Biochemist: The target is a winged helix-turn-helix domain-containing protein from the Enterobacter cloacae complex.

Target sequence: MNRLINCYGNFESERLKIKNNRVVYLKSNHAMIKLAKNQHKLLICLIAEINCKQKIIERLWGGGDTSHDNKYNQLIFKLRKSLSAAGFPDDTILTIHRYGVCLNKNLLVKKTDPLLMKHDTLI

Starting minibinder: NEESIFFTSEEEGIRFMEQPARDSEEDKIIAMAMFLNFQLRTARRELKESAGGSPGIRRRYEYIIRMLESNIEMLLEKLWELQEQQEQ

This is the structural model for those sequences.
């Protein structure tokens, strides 16, 4: 049972903001989309750096059915298509040859919170 | 399975914006921001396709793009403020 989905329902980085209402916003170019339910779940998996195809399938559909390859491939294709049509860069979702997929790492760079900047320790 | 929401034409965006069932402030802001996002993508395409055109036309599209970006940011700040109130 995957219990981390709710923990990652809200996510914000330097360039990306995602809310549990499935709205995804790319701050750098102002691209915005409300994702379908399974596309959103896949994106949350990738934010959690679950990038192995088999682990993604297990997270999304569980381990009880070995015939999920077509659903996985179709979901990746549809997510890429939806993001591209909404103005997200074509390199948002990257293929890791023979392993799975990942988010472009520039989307995961931590945000510097203005309040945290005031209270950060000196480096 | 629900479909993702994004617009591929101006007519589609107008129909989405005019839906009478959009009663919540959150949904209205999302719809407007997505429509502005469509207009932004269109303006960026027009700028790219105007590479051989006059500098005046390119500067006009650059202004439109900056205006759309600012408006989208303002709408999204409002959306996030509303969602933070709901999360309290």
């Amino acid at each position: 049972m995957n219990r981390l989905i709710n923990c990652y329902g809200n996510f914000e980085s330097e360039r990306l903001k995602i809310k549990n209402n499935r709205v995804v916003y790319l701050k750098s170019n102002h691209a915005m989309i409300k994702l379908a339910k399974n596309q959103h779940k896949l994106l949350i998996c990738l934010i959690a750096e679950i990038n192995c195809k088999q682990k993604i399938i297990e997270r999304l559909w569980g381990g009880g059915d070995t015939s999920h390859d077509n659903k996985y491939n179709q979901l990746i294709f549809k997510l890429r298509k939806s993001l591209s049509a909404a103005g997200f860069p074509d390199d948002t979702i990257l293929t890791i040859h023979r392993y799975g997929v990942c988010l472009n790492k520039n989307l995961l760079v931590k945000k510097t919170d203005p309040l945290l900047m005031k209270h950060d320790t000196l480096i | 399975n629900e479909e993702s929401i994004f617009f591929t034409s101006e007519e589609e965006g107008i129909r989405f914006m005019e839906q009478p069932a959009r009663d919540s402030e959150e949904d209205k802001i999302i719809a407007m921001a997505m429509f502005l996002n469509f207009q932004l993508r269109t303006a960026r395409r027009e700028l790219k396709e105007s590479a051989g055109g006059s500098p005046g036309i390119r500067r006009r599209y650059e202004y439109i793009i900056r205006m759309l970006e600012s408006n989208i940011e303002m709408l999204l700040e409002k959306l996030w403020e509303l969602q933070e109130q709901q999360e309290q």

All structures and binding effects here are computed predictions, not measurements.

The first round is E69->D. Binder E69, in helix 3, rests against target H30. What happens?

Structural biologist: Predicted binding is reduced, and no reliable pose emerges. Aspartate keeps the charge but is one carbon shorter, so it may not reach the histidine.

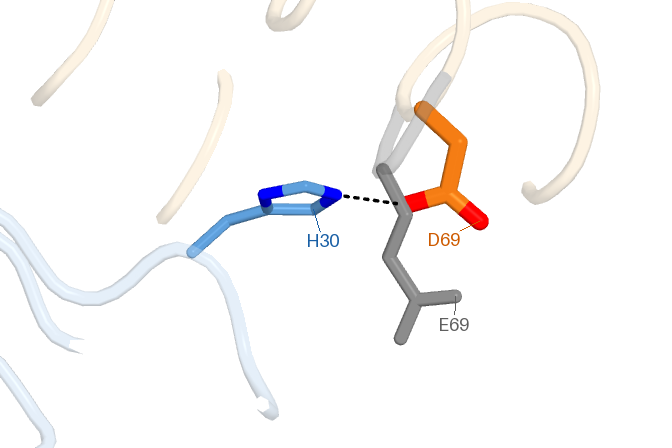
E69->D beside target H30, with the old side chain gray, the new one orange and target residues blue. Only one of the repeated predictions is pictured each time, with dashes for its possible hydrogen bonds; the text follows the consensus of the predictions, so the two can differ.

Biochemist: And I5->L? This isoleucine, in the binder's N-terminal loop, leans on target K34 and hydrogen-bonds with it, backbone to backbone.

Structural biologist: Predicted binding is essentially unchanged. Leucine loses the packing but keeps the backbone bond, which may matter more.

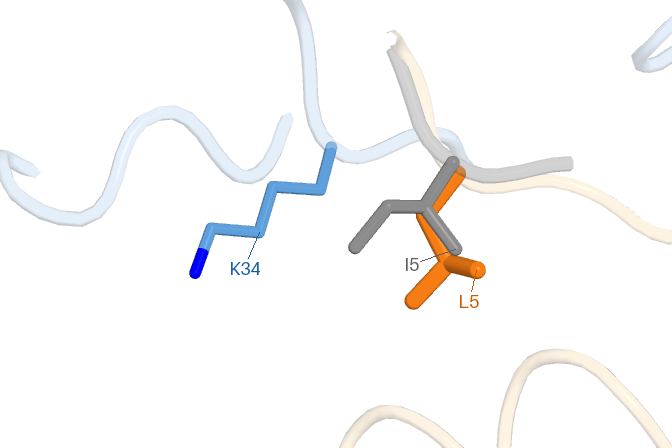
I5->L beside target K34.

Biochemist: Next is I30->M/R41->F, in helix 2. I30 touches target V23, while R41 lies along target A85, A86 and G87, hydrogen-bonding to A85's backbone.

Structural biologist: The pair underperforms in silico, without a trustworthy pose. Phenylalanine cannot donate that bond, though either replacement could be responsible.

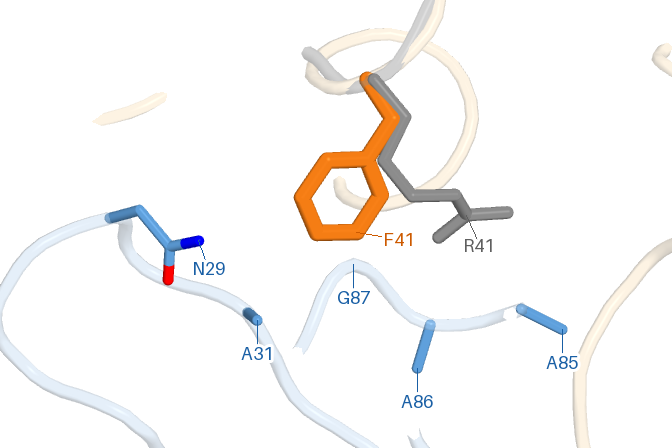
R41->F with target N29, A31 and A85 to G87.

Biochemist: What about R41->E/E73->M? That alters the same arginine, plus a helix 3 glutamate that touches and hydrogen-bonds to target H30.

Structural biologist: It is less likely to bind, by the model, and its placement is uncertain. Both hydrogen bonds are probably forfeited, but their effects cannot be separated.

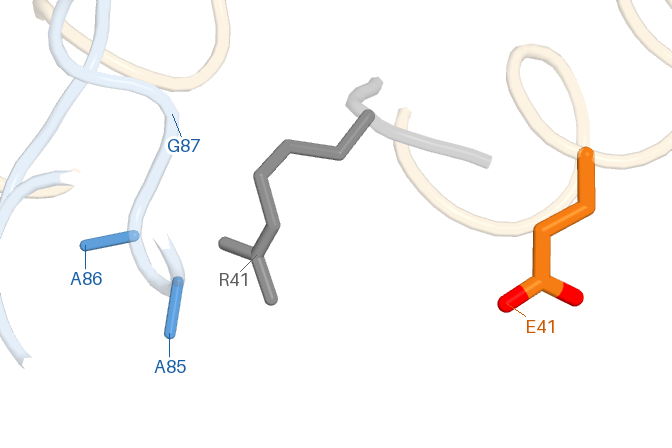
R41->E overlaid on the parent's pose, near target A85, A86 and G87.

Biochemist: L40->A/E69->D pairs the earlier aspartate with a replacement in helix 2, where L40 only grazes target N29 and H30.

Structural biologist: A predicted loss, with no dependable pose. E69->D does that alone, so this says little about L40.

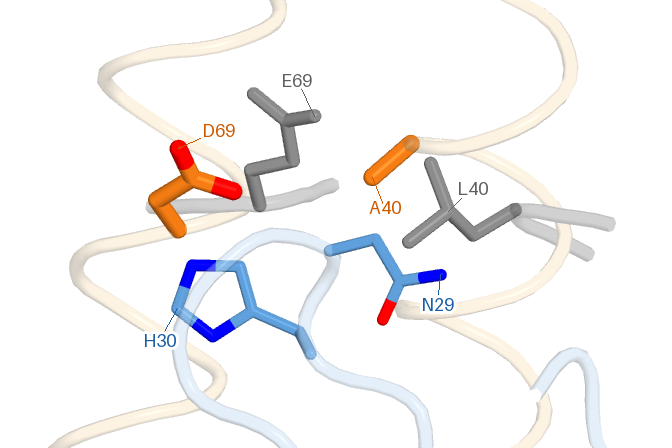
L40->A/E69->D near target N29 and H30.

Biochemist: How does E73->W fare, changing just that hydrogen-bond partner of target H30?

Structural biologist: It is predicted to bind worse, and the model cannot place it convincingly. Like methionine, tryptophan lacks the carboxylate, suggesting that the histidine favors a hydrogen-bond acceptor here.

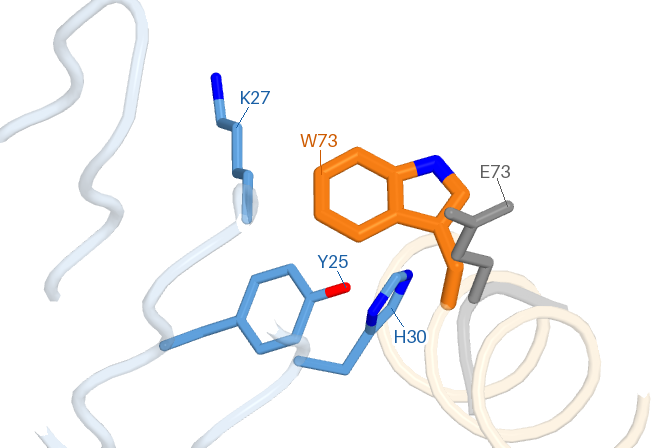
E73->W overlaid on the parent's pose, near target Y25, K27 and H30.

Biochemist: Then E3->L, in the N-terminal loop, where the glutamate just brushes target A36?

Structural biologist: Predicted binding is reduced, and the pose is unresolved. So faint a contact does not explain it, though losing a negative charge near a lysine-rich surface might contribute.

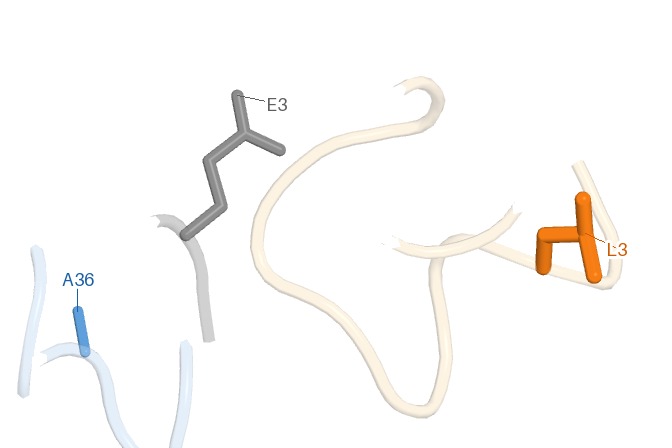
E3->L overlaid on the parent's pose, beside target A36.

Biochemist: M34->A shortens a helix 2 side chain that presses on M32 and I33 in a target strand. The result?

Structural biologist: A large predicted gain, making this the new parent. Alanine hardly reaches target M32, but binder N37 moves its hydrogen bond from the backbone of target H30 to that of M32. Binder E3 gains a backbone bond to target R22, and binder S4 meets target A36. The bulky methionine may have kept the surrounding surfaces from settling together.

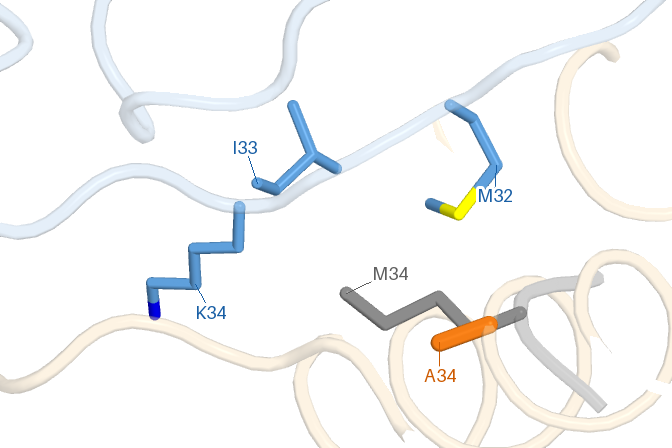
M34->A facing target M32, I33 and K34.

Biochemist: On that parent, what does S4->A do? The loop serine sits against target L35 and A36.

Structural biologist: Predicted binding holds about level. Alanine keeps both contacts, so the hydroxyl seems dispensable, although binder E3 loses its bond to target R22. Serine stays.

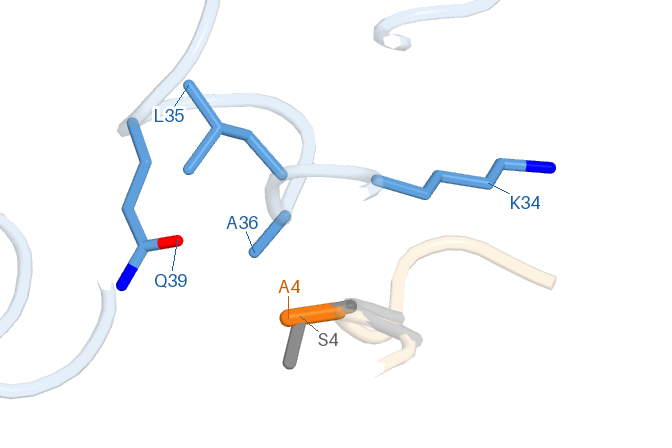
S4->A among target K34, L35, A36 and Q39.

Biochemist: Now E69->Q/Q83->V, in helix 3. E69 contacts target H30, and Q83 contacts target K19 and N21.

Structural biologist: This outperforms in silico and becomes the parent. Q69 still touches H30, while V83 keeps only N21. Binder W80 adds packing on target V23, and binder E87 a hydrogen bond to target N20. Glutamine preserves the reach that aspartate lacks, and compact valine may let the helix settle, but neither can take sole credit.

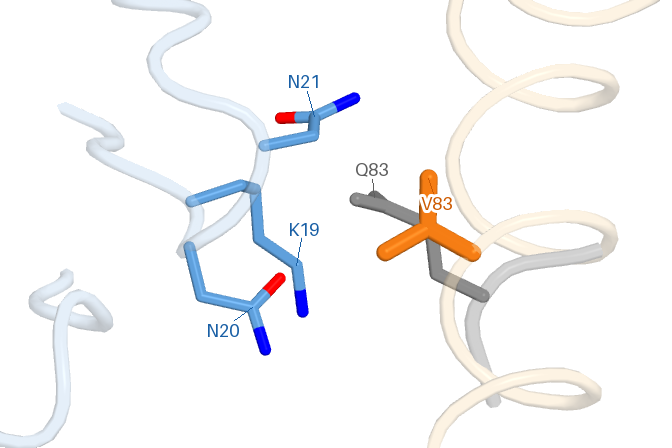
Q83->V beside target K19, N20 and N21.

Biochemist: And M17->L/E84->D? M17, in helix 1, has no lasting target contact, while E84, in helix 3, skims target K19.

Structural biologist: The model sees no real difference, so the parent stands. L17 remains off the interface. D84 forms a salt bridge with K19, but binder E87 loses its own, perhaps making an even trade. The binder's E3 bond also disappears.

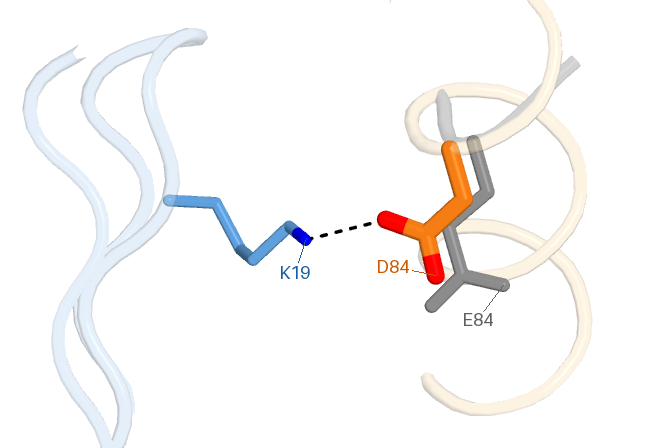
E84->D beside target K19.

Biochemist: What of N1->K/E2->R? At the binder's tip, N1 and E2 hydrogen-bond through their backbones to target R22 and K37, respectively.

Structural biologist: It is far less likely to bind, by the model, and has no credible pose. Two new positive charges may be repelled by those basic residues, though their individual shares are unknown.

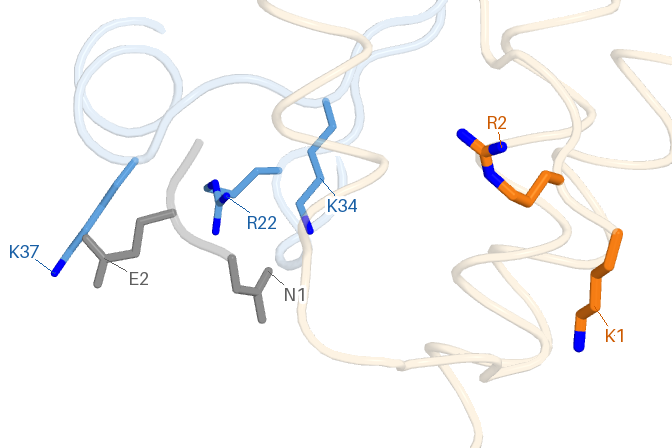
N1->K/E2->R overlaid on the parent's pose, near target R22, K34 and K37.

Biochemist: L76->F enlarges a helix 3 residue nestled against target Y25 and M32. How does that go?

Structural biologist: A large predicted loss. Phenylalanine touches the same pair, but binder E2 and E3 lose their backbone bonds, and binder N37 leaves target A31. The ring may wedge the surfaces apart, with effects extending to the loop.

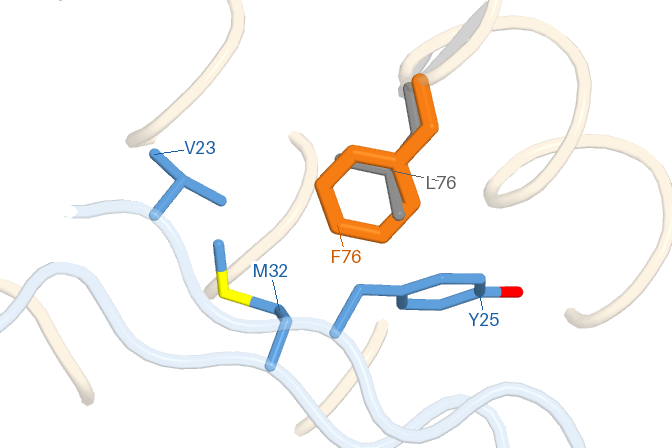
L76->F with target V23, Y25 and M32.

Biochemist: What about E2->D, at the residue whose backbone pairs with target K37?

Structural biologist: Predicted binding barely moves, and the parent is retained. Aspartate keeps that bond and adds packing on K37. Preserving the negative charge probably makes this an easy substitution.

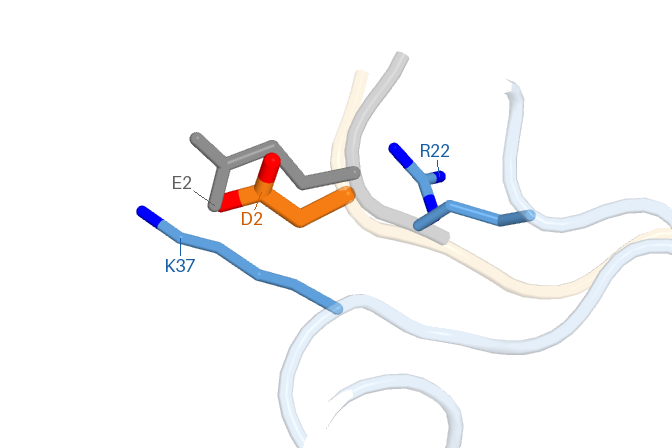
E2->D near target R22 and K37.

Biochemist: And N1->S/E2->D, which also changes the residue bonded to target R22?

Structural biologist: It performs much like the parent in silico and is not adopted. Both backbone bonds survive, and D2 again touches target K37. Serine presumably serves because the bond to R22 uses the main chain.

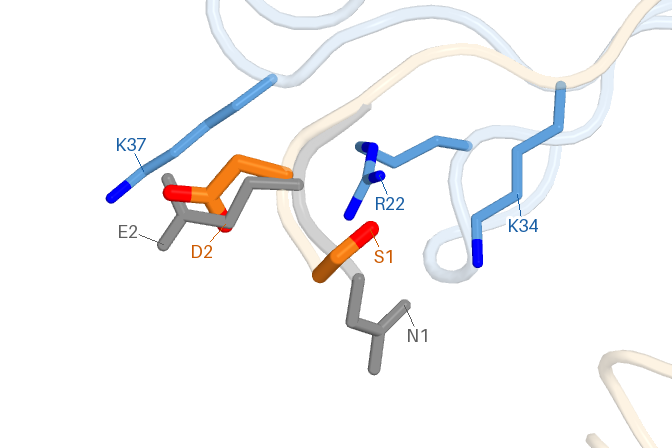
N1->S/E2->D near target R22, K34 and K37.

Biochemist: W80->D replaces a helix 3 tryptophan spread across target K17, K19, V23 and Y25. What follows?

Structural biologist: It is predicted to bind worse. Aspartate makes salt bridges to both lysines, but the ring's packing vanishes, and binder L79 and V83 lose contact with target V23 and N21. Exposed charge pairs apparently cannot make up for that broad nonpolar cover.

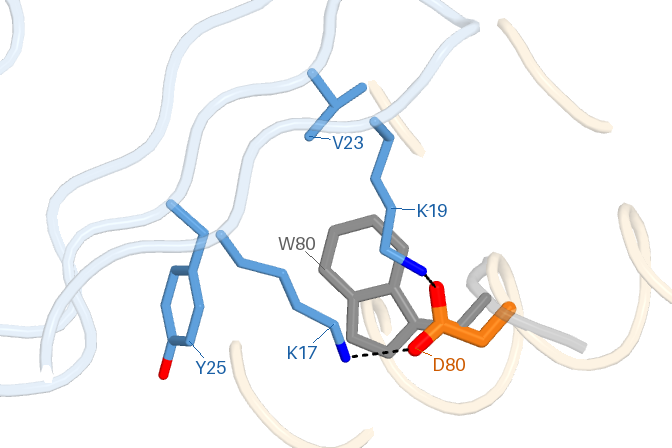
W80->D facing target K17, K19, V23 and Y25.

Biochemist: And F6->V? This loop phenylalanine lies against target I33, S82 and A85.

Structural biologist: Predicted binding is reduced. Valine keeps I33 and A85 and trades S82 for A86. Despite some new contacts elsewhere, binder E2 and E3 lose their backbone bonds, suggesting that the larger ring holds the loop in position.

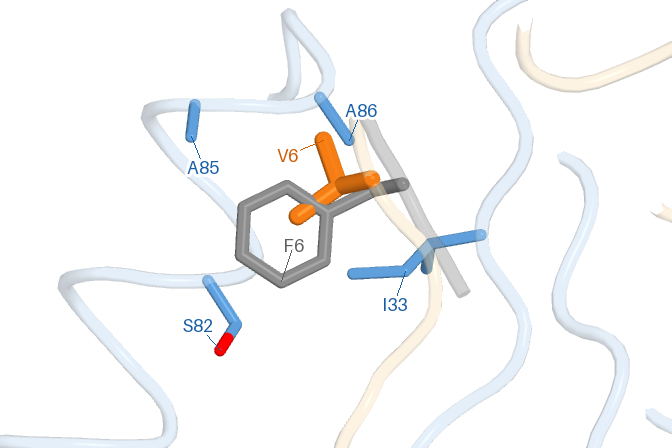
F6->V among target I33, S82, A85 and A86.

Biochemist: Which design comes out best overall?

Structural biologist: The one carrying M34->A/E69->Q/Q83->V. It is predicted to bind far better than the start, with a confidently modelled interface.

Final sequence: NEESIFFTSEEEGIRFMEQPARDSEEDKIIAMAAFLNFQLRTARRELKESAGGSPGIRRRYEYIIRMLQSNIEMLLEKLWELVEQQEQ

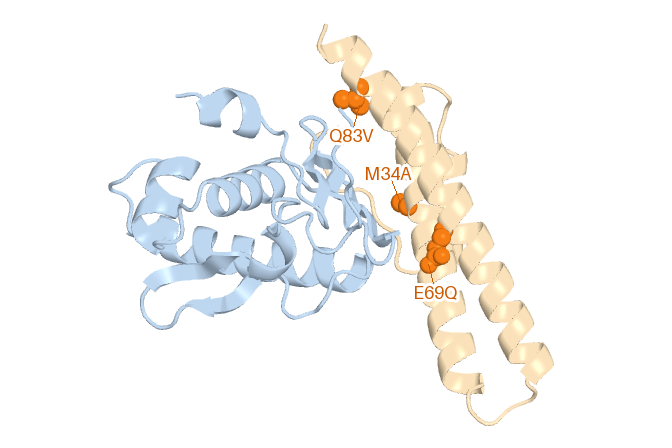
The final complex, with the target pale blue, the binder pale orange and side chains differing from the start as orange spheres.

Biochemist: So what does this target want from a binder?

Structural biologist: The predictions favor a close fit along its strands. In helix 2, that means a small residue at binder position 34, with N37 and R41 bonding to the target's backbone. In helix 3, they favor leucine at 76 against target Y25 and M32, and tryptophan at 80 across the neighboring patch. Target H30 appears to suit a long polar side chain at binder 69 and glutamate at 73. Valine at 83 is favored together with glutamine at 69.

The binder's N-terminal loop bonds through its backbone to target R22, K34 and K37. It tolerates conservative replacements at 1, 2, 4 and 5, but fares best in the model with E3 and the aromatic F6 retained.

The predictions argue against making that tip positive, adding bulk at 34 or 76, shortening 69 to aspartate, putting nonpolar residues at 73, and exchanging the tryptophan's packing for salt bridges.